Changing an antibody's grip on a MoaD/ThiS family protein

The target was a MoaD/ThiS family protein from an Acidobacteriota bacterium: MIELEYNLMLAELAGKSGETLDIGASLPLPELEARLGFPPDSVGMLLINGAWAPLDSVIKDGDFVQLYPHMEGG

The starting antibody Fv, with each chain numbered sequentially, was: VH: QVQLVQSGAEVKKPGASVKVSCKASGYSFLSYYIVWVRQAPGQGLEWMGDLITFYDLIFYSENFKGRVTMTRDTSTSTVYMELSSLRSEDTAVYYCARGDEDTQGFDHWGQGTLVTVSS VL: DIQMTQSPSSLSASVGDRVTITCQASQDINDYLSWYQQKPGKAPKLLIYYADNLEDGVPSRFSGSGSGQDYTLTISSLQPEDFATYYCLQYYGSLITFGQGTKLEIK

Modelled complex:
């Protein structure tokens, strides 16, 4: 089980601010996006257990995962 | 042109605080995050922390935890780094630099701010 | 914490020499490594990002290579303006670590 937090427009896209999800042992971010019904490349910043992780990270069972959309200035 | 312009040199006594500014221009301020790096005389580069300007999220180096505060002002496109409880070993040049959320690295740096801590 | 071990710490070379500088990470950093040049009294200047991408405006005699834990900066034909200190930096996530630097001096 992982704990998910959705930030900004991702919360609107998911229809909720967070949830728990059973992913088995691990799941890459693109597969998590697909399972959540998000368009590909919807996540611009990934936090794993409070730390900024690269987008090619693998999410593991027990992680607290925070998802942010892409940084869009100006 | 992309520019990061830092505030001027500072001379401080031990126990004081210093606040360094980094004003960004020539790019979309919220599309890049800011890192702070310092360099003591004759020494290498040391990471202090990141401020994600779009989200106002901050990641601090454990070496500075409790003494450093980073803030932003989006209306002036300026990032601030404040270091408290200064010691003589905090004498260094302090740099800001920008990074993107992808792979580009730190392509633009401020000119540096010398902070001298002496009794 | 990801440690970066940069070698050598100093190097003497002549104009026209081929120079290599290496960085080894304590774990796989998936090409999130950049190289910087610094001259006295100046800010670092980006040379190479994402292991092997040349920054715009940087001469083509500079190149980066490597993967995983082992990365190399190469200067194919050293020029007088290349005498400086060189740093690698890993930026795999928010934790950023510099190598200790390589001072490149004229022989």
């Amino acid at each position: 089980m992982i704990e998910l937090e959705y930030n900004l427009m991702l919360a609107e896209l998911a229809g909720k601010s967070g949830e728990t999800l059973d992913i088995g042992a691990s799941l890459p971010l693109p597969e998590l996006e697909a399972r959540l019904g998000f368009p590909p490349d919807s996540v611009g910043m990934l936090l794993i257990n409070g730390a900024w992780a690269p987008l090619d990270s693998v999410i593991k069972d027990g992680d607290f995962v925070q998802l942010y959309p892409h940084m869009e200035g100006g | 042109q992309v520019q990061l312009v830092q505030s001027g040199a500072e001379v401080k006594k031990p126990g004081a605080s210093v606040k360094v500014s980094c004003k960004a221009s020539g790019y979309s301020f919220l599309s890049y995050y800011i890192v702070w790096v310092r360099q003591a005389p004759g020494q290498g580069l040391e990471w202090m922390g990141d401020l994600i300007t779009f989200y106002d999220l901050i990641f601090y180096s454990e070496n500075f935890k409790g003494r450093v505060t980073m803030t932003r002002d989006t209306s002036t496109s300026t990032v601030y780094m404040e270091l408290s409880s200064l010691r003589s070993e905090d004498t260094a040049v302090y740099y800001c630099a920008r990074g993107d959320e992808d792979t580009q690295g730190f392509d633009h740096w401020g000119q540096g701010t010398l902070v001298t801590v002496s009794s | 914490d990801i440690q970066m071990t940069q070698s050598p710490s100093s190097l003497s070379a002549s104009v026209g020499d081929r120079v290599t500088i290496t960085c080894q990470a304590s774990q796989d950093i998936n090409d999130y490594l950049s190289w910087y040049q610094q001259k006295p009294g100046k800010a670092p200047k980006l040379l190479i990002y994402y292991a092997d991408n040349l920054e715009d405006g940087v001469p083509s005699r500079f190149s980066g290579s490597g993967s995983g834990q082992d990365y190399t900066l190469t200067i194919s034909s050293l020029q007088p303006e290349d005498f400086a200190t060189y740093y690698c930096l890993q930026y795999y996530g928010s934790l950023i670590t510099f190598g200790q630097g390589t001072k490149l001096e004229i022989k």

All structures and binding effects described here come from computer predictions, not from measurements.

The first candidate combined heavy L57A with light Y92E. Heavy Leu57 had rested against the target's Tyr68, and light Tyr92 against its Pro54. The candidate was predicted to bind much more weakly. It could not be placed reliably on the target, so its contacts were unknown. Shortening the leucine and replacing a ring with a charge may each have removed useful nonpolar surface.

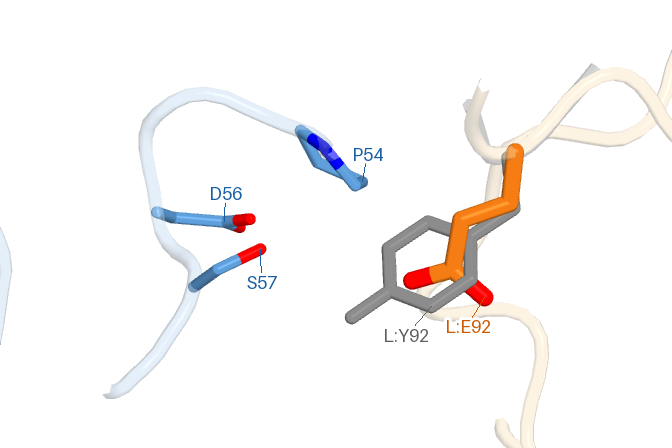
Light Y92E beside target Pro54, Asp56 and Ser57, with the old side chain gray, the new one orange and target residues blue. In every panel, a dashed line is a polar contact in that particular model; the text follows the consensus of the predictions, so the two can differ.

Heavy L57F/light Y92N revisited the same neighbors of target Tyr68 and Pro54. The modelled interaction again got much weaker, with no dependable binding geometry. Phenylalanine may have been too bulky, or asparagine too polar beside a proline, but the pairing left the cause open.

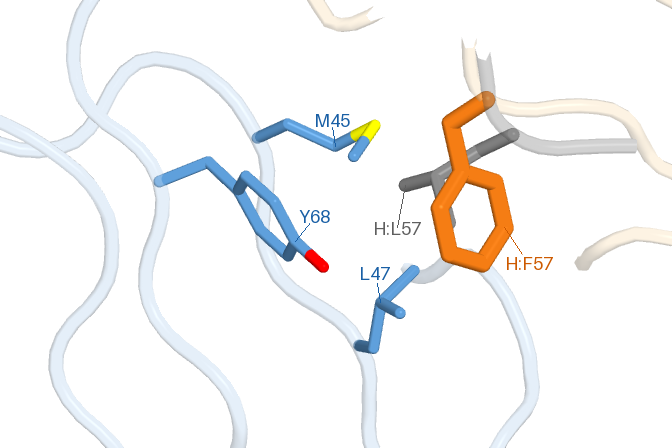
Heavy L57F with target Met45, Leu47 and Tyr68.

Next came heavy D50F/F54K with light S94D. Heavy Asp50 had grazed target Trp52, heavy Phe54 had lain against Met71 and Glu72, and light Ser94 had touched Trp52 and shared a backbone hydrogen bond with it. Predicted binding weakened, and the antibody's position became uncertain. New charges beside the hydrophobic methionine and tryptophan were a possible cause, as was crowding by the added ring.

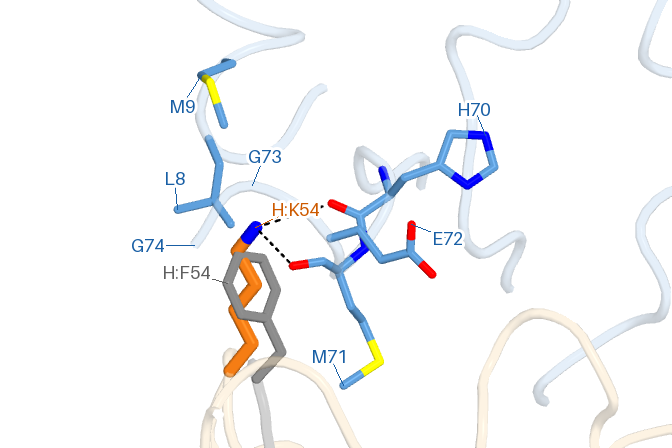
Heavy F54K near target Leu8, Met9 and the stretch from His70 to Gly74.

Heavy I52L/F54Y/Y55L changed a cluster in CDR-H2. Ile52 had contacted target Met45 and Trp52, and Phe54 had contacted Met71 and Glu72. Tyr55 had nestled among target Leu8, Met45, Tyr68, Pro69 and Met71, hydrogen bonding to the Pro69 backbone. This candidate was predicted to bind far more weakly and gave no trustworthy complex. Leucine may have filled the tyrosine's pocket poorly, though the other mutations could also have disturbed the fit.

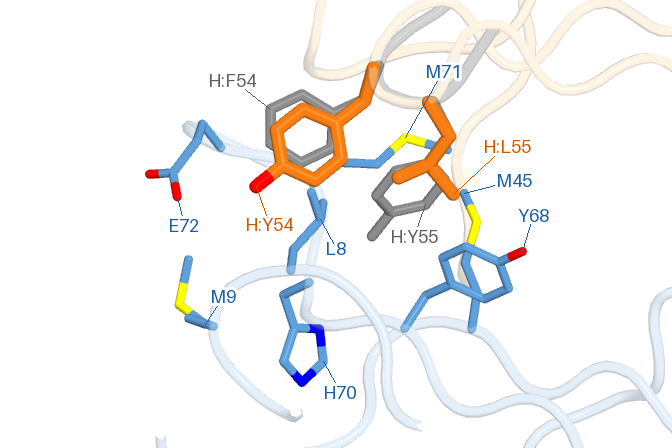
Heavy Y55L and F54Y among target Leu8, Met45, Tyr68 and Met71.

In heavy L30A/Y55L/E101A, the same tyrosine was replaced along with Leu30, which had skimmed target Met71, and Glu101. The glutamate had lain along target His70 and Met71, hydrogen bonding to the histidine and to the methionine's backbone. The modelled interaction weakened greatly. No reliable arrangement emerged, plausibly because a pocket-filling ring and a polar anchor were removed together.

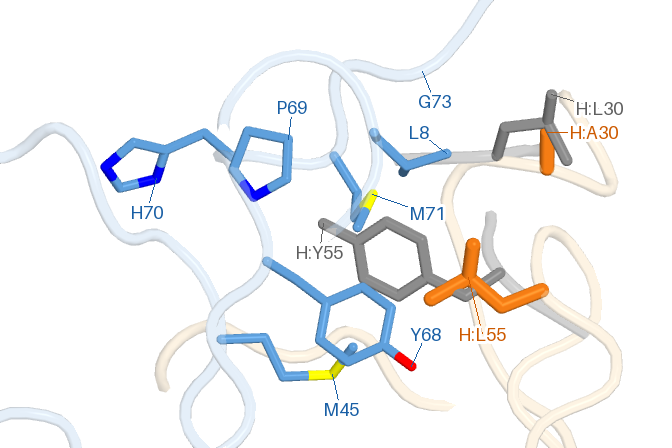
Heavy Y55L and L30A with target Leu8, Met45, Tyr68, Pro69, Met71 and Gly73.

Heavy Y55F/Q104K removed the hydroxyl from the pocket tyrosine and replaced a glutamine that had no consistent target contact. The candidate was predicted to bind more tightly and became the best design so far. Heavy Phe55 lost the hydrogen bond to target Pro69 but kept all the tyrosine's nonpolar contacts, and heavy Leu57 now reached Met45. Lys104 made no lasting contact. Together with the leucine variants, this suggested that the pocket needed the ring more than the hydroxyl, although the gain belonged to the pair.

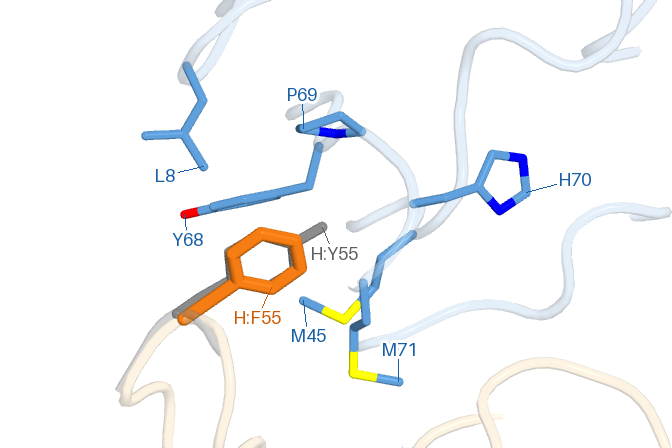
Heavy Y55F surrounded by target Leu8, Met45, Tyr68, Pro69, His70 and Met71.

Onto that design went heavy S28T/Y33F/F54A. Ser28 had brushed target Gly73 and Gly74, Tyr33 had leaned on Trp52, and Phe54 still met Met71 and Glu72. The modelled interaction got stronger, and all three mutations were carried forward. Heavy Thr28 settled against Gly73, Phe33 touched both Trp52 and Met71, and Ala54 kept only the Met71 contact. Heavy Ile52 also reached Met71. Trimming the side chains at 33 and 54 may have let the methionine sit more snugly, which would fit the poor showing of candidates with lysine or tyrosine at 54.

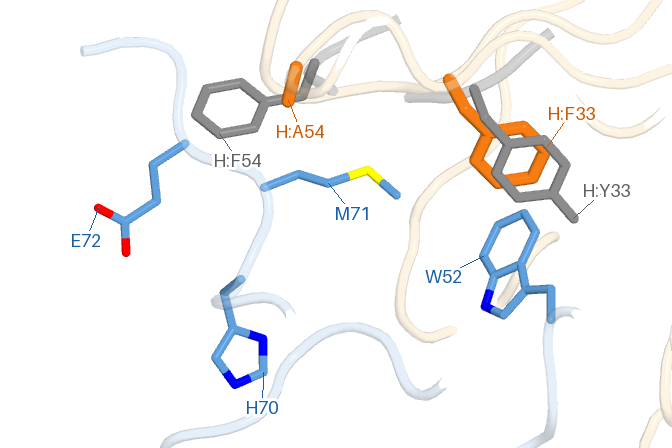
Heavy F54A and Y33F with target Trp52, His70, Met71 and Glu72.

Heavy L57I was then combined with light Y92P/G93Y. In the best design so far, heavy Leu57 touched target Leu47 and Tyr68, light Tyr92 covered Pro54, and light Gly93 grazed Trp52. Predicted binding was about the same, and the mutations were not kept. Ile57 held only Tyr68, while Pro92 and Tyr93 made glancing contacts. Heavy Phe33 lost Met71, but light Tyr32 gained a hydrogen bond to target Asp56, perhaps offsetting the losses. A ring at light 92 was apparently dispensable in this setting.

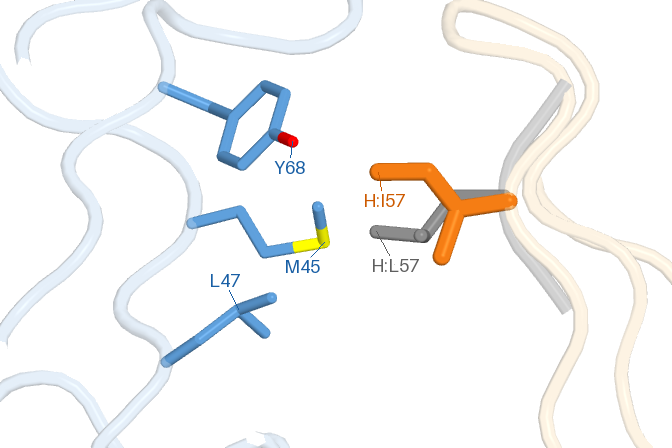
Heavy L57I with target Met45, Leu47 and Tyr68.

Another candidate carried heavy S31T/F59Y and light S94G. Heavy Ser31 had hydrogen bonded to the backbone of target Gly73, heavy Phe59 had spanned Leu47 and Trp52, and light Ser94 lay loosely by Ala51 and Trp52. A large drop in predicted binding followed. Thr31 touched Glu72 but lacked the hydrogen bond, Tyr59 lost Leu47, and heavy Phe33 lost Met71. Gly94 formed a backbone hydrogen bond with Trp52, which evidently did not compensate. Even small additions, a methyl and a hydroxyl, may have upset closely fitted sites.

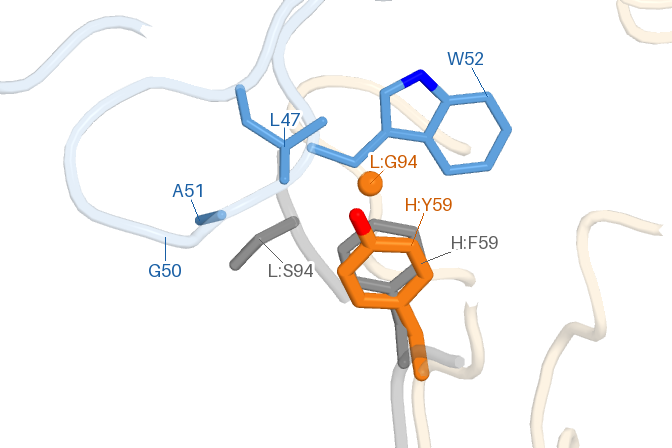
Heavy F59Y and light S94G with target Leu47, Gly50, Ala51 and Trp52.

Heavy L30K and light N30H/Y32K altered the rim. Heavy Leu30 had skirted target Met71, Glu72 and Gly73, light Asn30 had just reached Asp56, and light Tyr32 had rested on Pro54. The modelled interaction hardly changed, so the best design so far stood. Light Lys32 exchanged the Pro54 contact for a salt bridge with Asp56, while both new residues at position 30 stayed marginal. An exposed salt bridge competes with water and may have only repaid the lost ring contact.

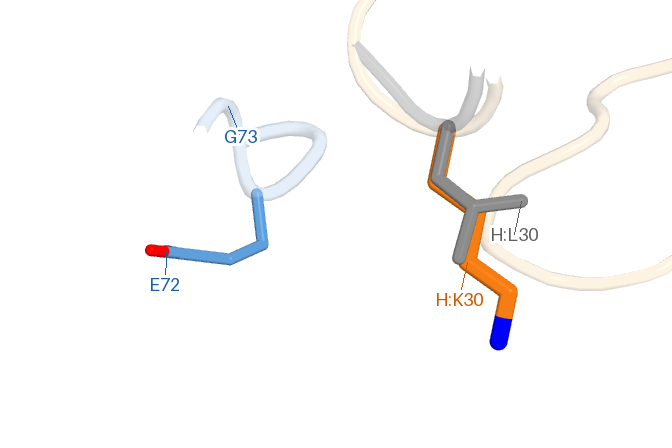
Heavy L30K near target Glu72 and Gly73.

Heavy F33W/E101Y replaced the ring touching target Trp52 and Met71, along with the glutamate hydrogen bonded to His70 and the Met71 backbone. The candidate was predicted to bind far more weakly. Its placement was too uncertain to read contacts from. Tryptophan may have crowded the site, and tyrosine, like alanine earlier, probably could not reproduce the glutamate's hydrogen bonds.

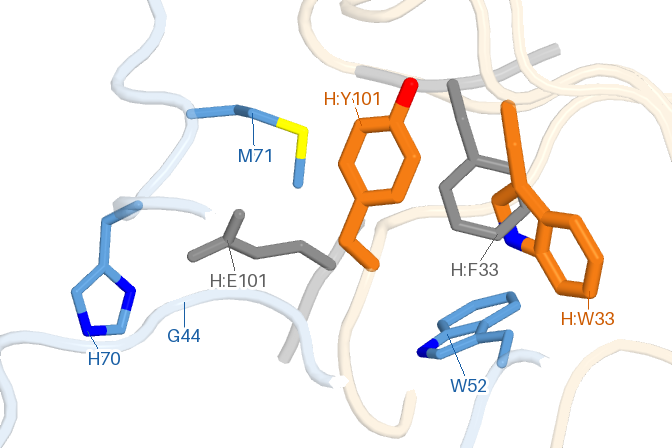
Heavy E101Y and F33W with target Gly44, Trp52, His70 and Met71.

Heavy S31G/L57Y with light Y92F changed the serine bonded to target Gly73, the leucine against Leu47 and Tyr68, and the tyrosine on Pro54. The modelled interaction got weaker. Gly31 made a backbone hydrogen bond with Glu72 instead, Tyr57 kept Leu47 but lost Tyr68, and Phe92 stayed on Pro54. Since the light-chain contact survived, the missing serine hydroxyl or a poorly fitting ring at heavy 57 seemed the likelier cause.

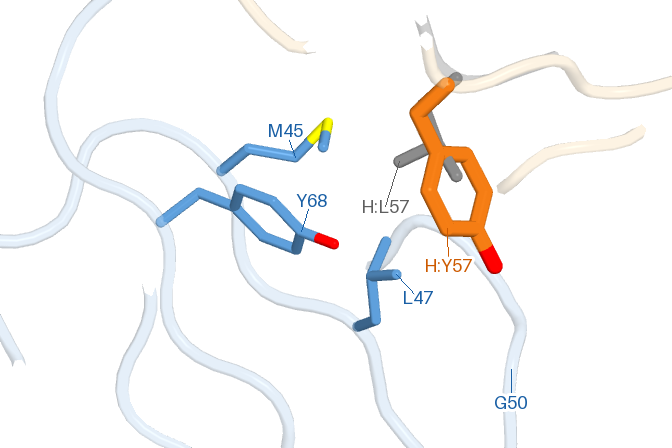
Heavy L57Y with target Met45, Leu47, Gly50 and Tyr68.

Heavy I58T/D102K and light I96A replaced residues that had no persistent contact with the target. This candidate was predicted to bind more tightly and became the best design so far. Heavy Lys102 only brushed target His70, and Thr58 and Ala96 stayed out of contact, but light Tyr91 now met Trp52. Direct contacts explained little. The loops may have settled differently, or exchanging a negative charge for a positive one may have suited this acidic target.

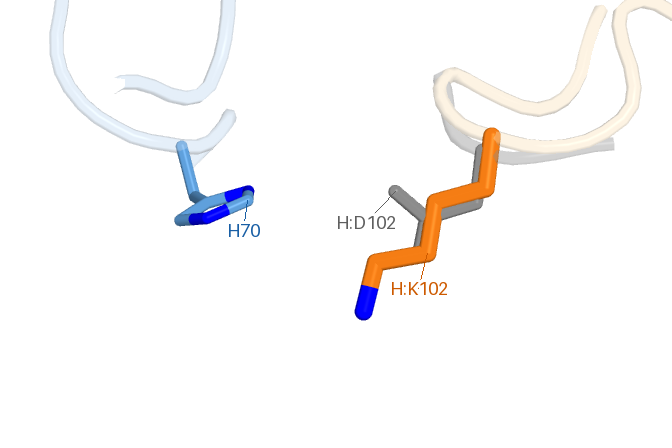
Heavy D102K beside target His70.

Heavy L57I/T103D was built on that design, in which Leu57 touched target Met45 and Tyr68 and Thr103 had no regular partner. Predicted binding fell. Ile57 retained only Tyr68, and Asp103 found no partner either. Heavy Phe59 also lost Met45, and heavy Glu101 lost Gly44. Since Ile57 had been tolerated before, the added negative charge was a reasonable suspect.

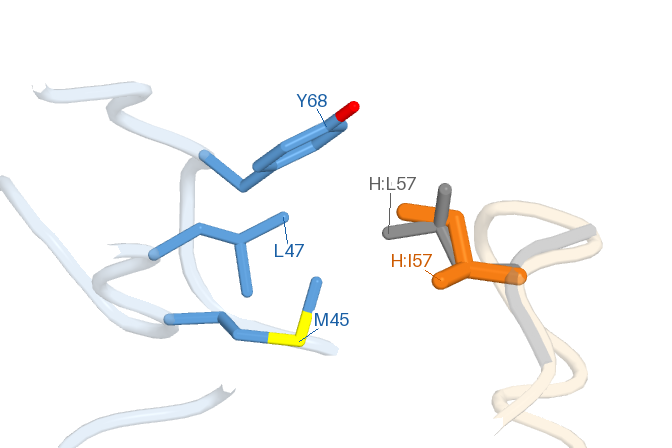
Heavy L57I near target Met45, Leu47 and Tyr68.

Heavy L57I was also paired with light L95S, again replacing the leucine against target Met45 and Tyr68, plus one with no stable target contact. The modelled interaction was essentially unchanged, and neither mutation was kept. Ile57 once more touched only Tyr68, Ser95 made no contact, and light Ser94 lost its contacts with Ala51 and Trp52, including the backbone hydrogen bond. These losses appeared to cost little, which strengthened the suspicion of Asp103 without proving it.

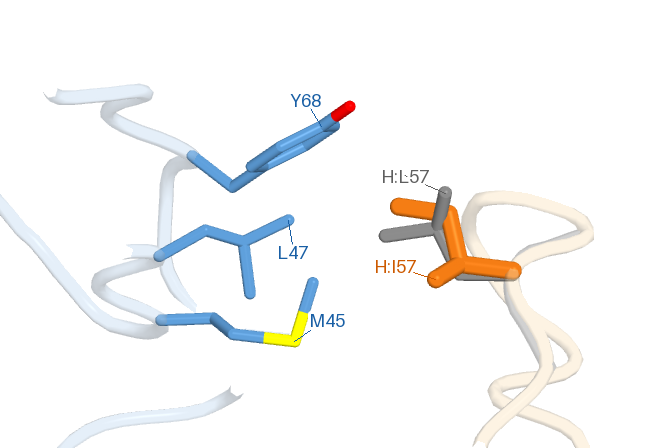
Heavy L57I alongside target Met45, Leu47 and Tyr68.

The best design overall carried heavy S28T/Y33F/F54A/Y55F/I58T/D102K/Q104K and light I96A. It was predicted to bind much more tightly than the starting antibody, with a confidently modelled interface.

Its sequence was: VH: QVQLVQSGAEVKKPGASVKVSCKASGYTFLSYFIVWVRQAPGQGLEWMGDLITAFDLTFYSENFKGRVTMTRDTSTSTVYMELSSLRSEDTAVYYCARGDEKTKGFDHWGQGTLVTVSS VL: DIQMTQSPSSLSASVGDRVTITCQASQDINDYLSWYQQKPGKAPKLLIYYADNLEDGVPSRFSGSGSGQDYTLTISSLQPEDFATYYCLQYYGSLATFGQGTKLEIK

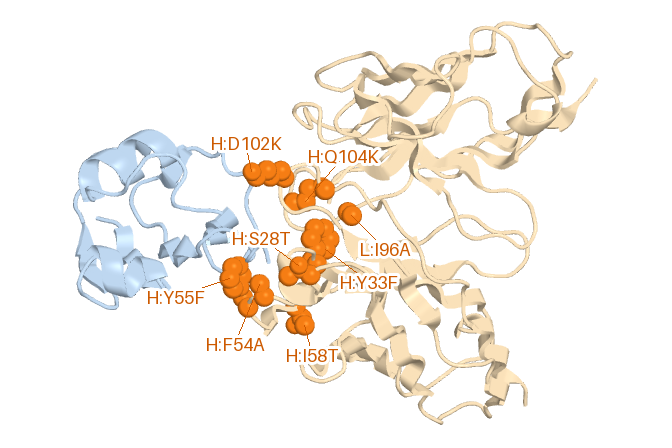
The final complex, with the target pale blue, the antibody pale orange and side chains that differ from the start shown as orange spheres.

For this target, the predictions favor a closely fitted hydrophobic core around its Met45, Trp52, Tyr68 and Met71. That means phenylalanine at heavy 55 in the pocket beside Leu8 and Pro69, phenylalanines at heavy 33 and 59 against Trp52, isoleucine at heavy 52, a small residue at heavy 54, and leucine or possibly isoleucine at heavy 57. They also favor keeping heavy Glu101 for hydrogen bonds to His70 and the Met71 backbone, and heavy Ser31 for the backbone of Glu72 and Gly73. Light Tyr91 and Ser94 and heavy Lys104 add contacts with Trp52, while light Asn30 and Tyr92 reach the more forgiving rim around Pro54 and Asp56.

The predictions argue against leucine at heavy 55, rings or alanine at heavy 57, extra bulk at heavy 33, 54 or 59, replacing heavy Ser31 or Glu101, and adding acidic residues at light 92, light 94 or heavy 103. Because every candidate combined mutations, these preferences remain inferences about the individual positions.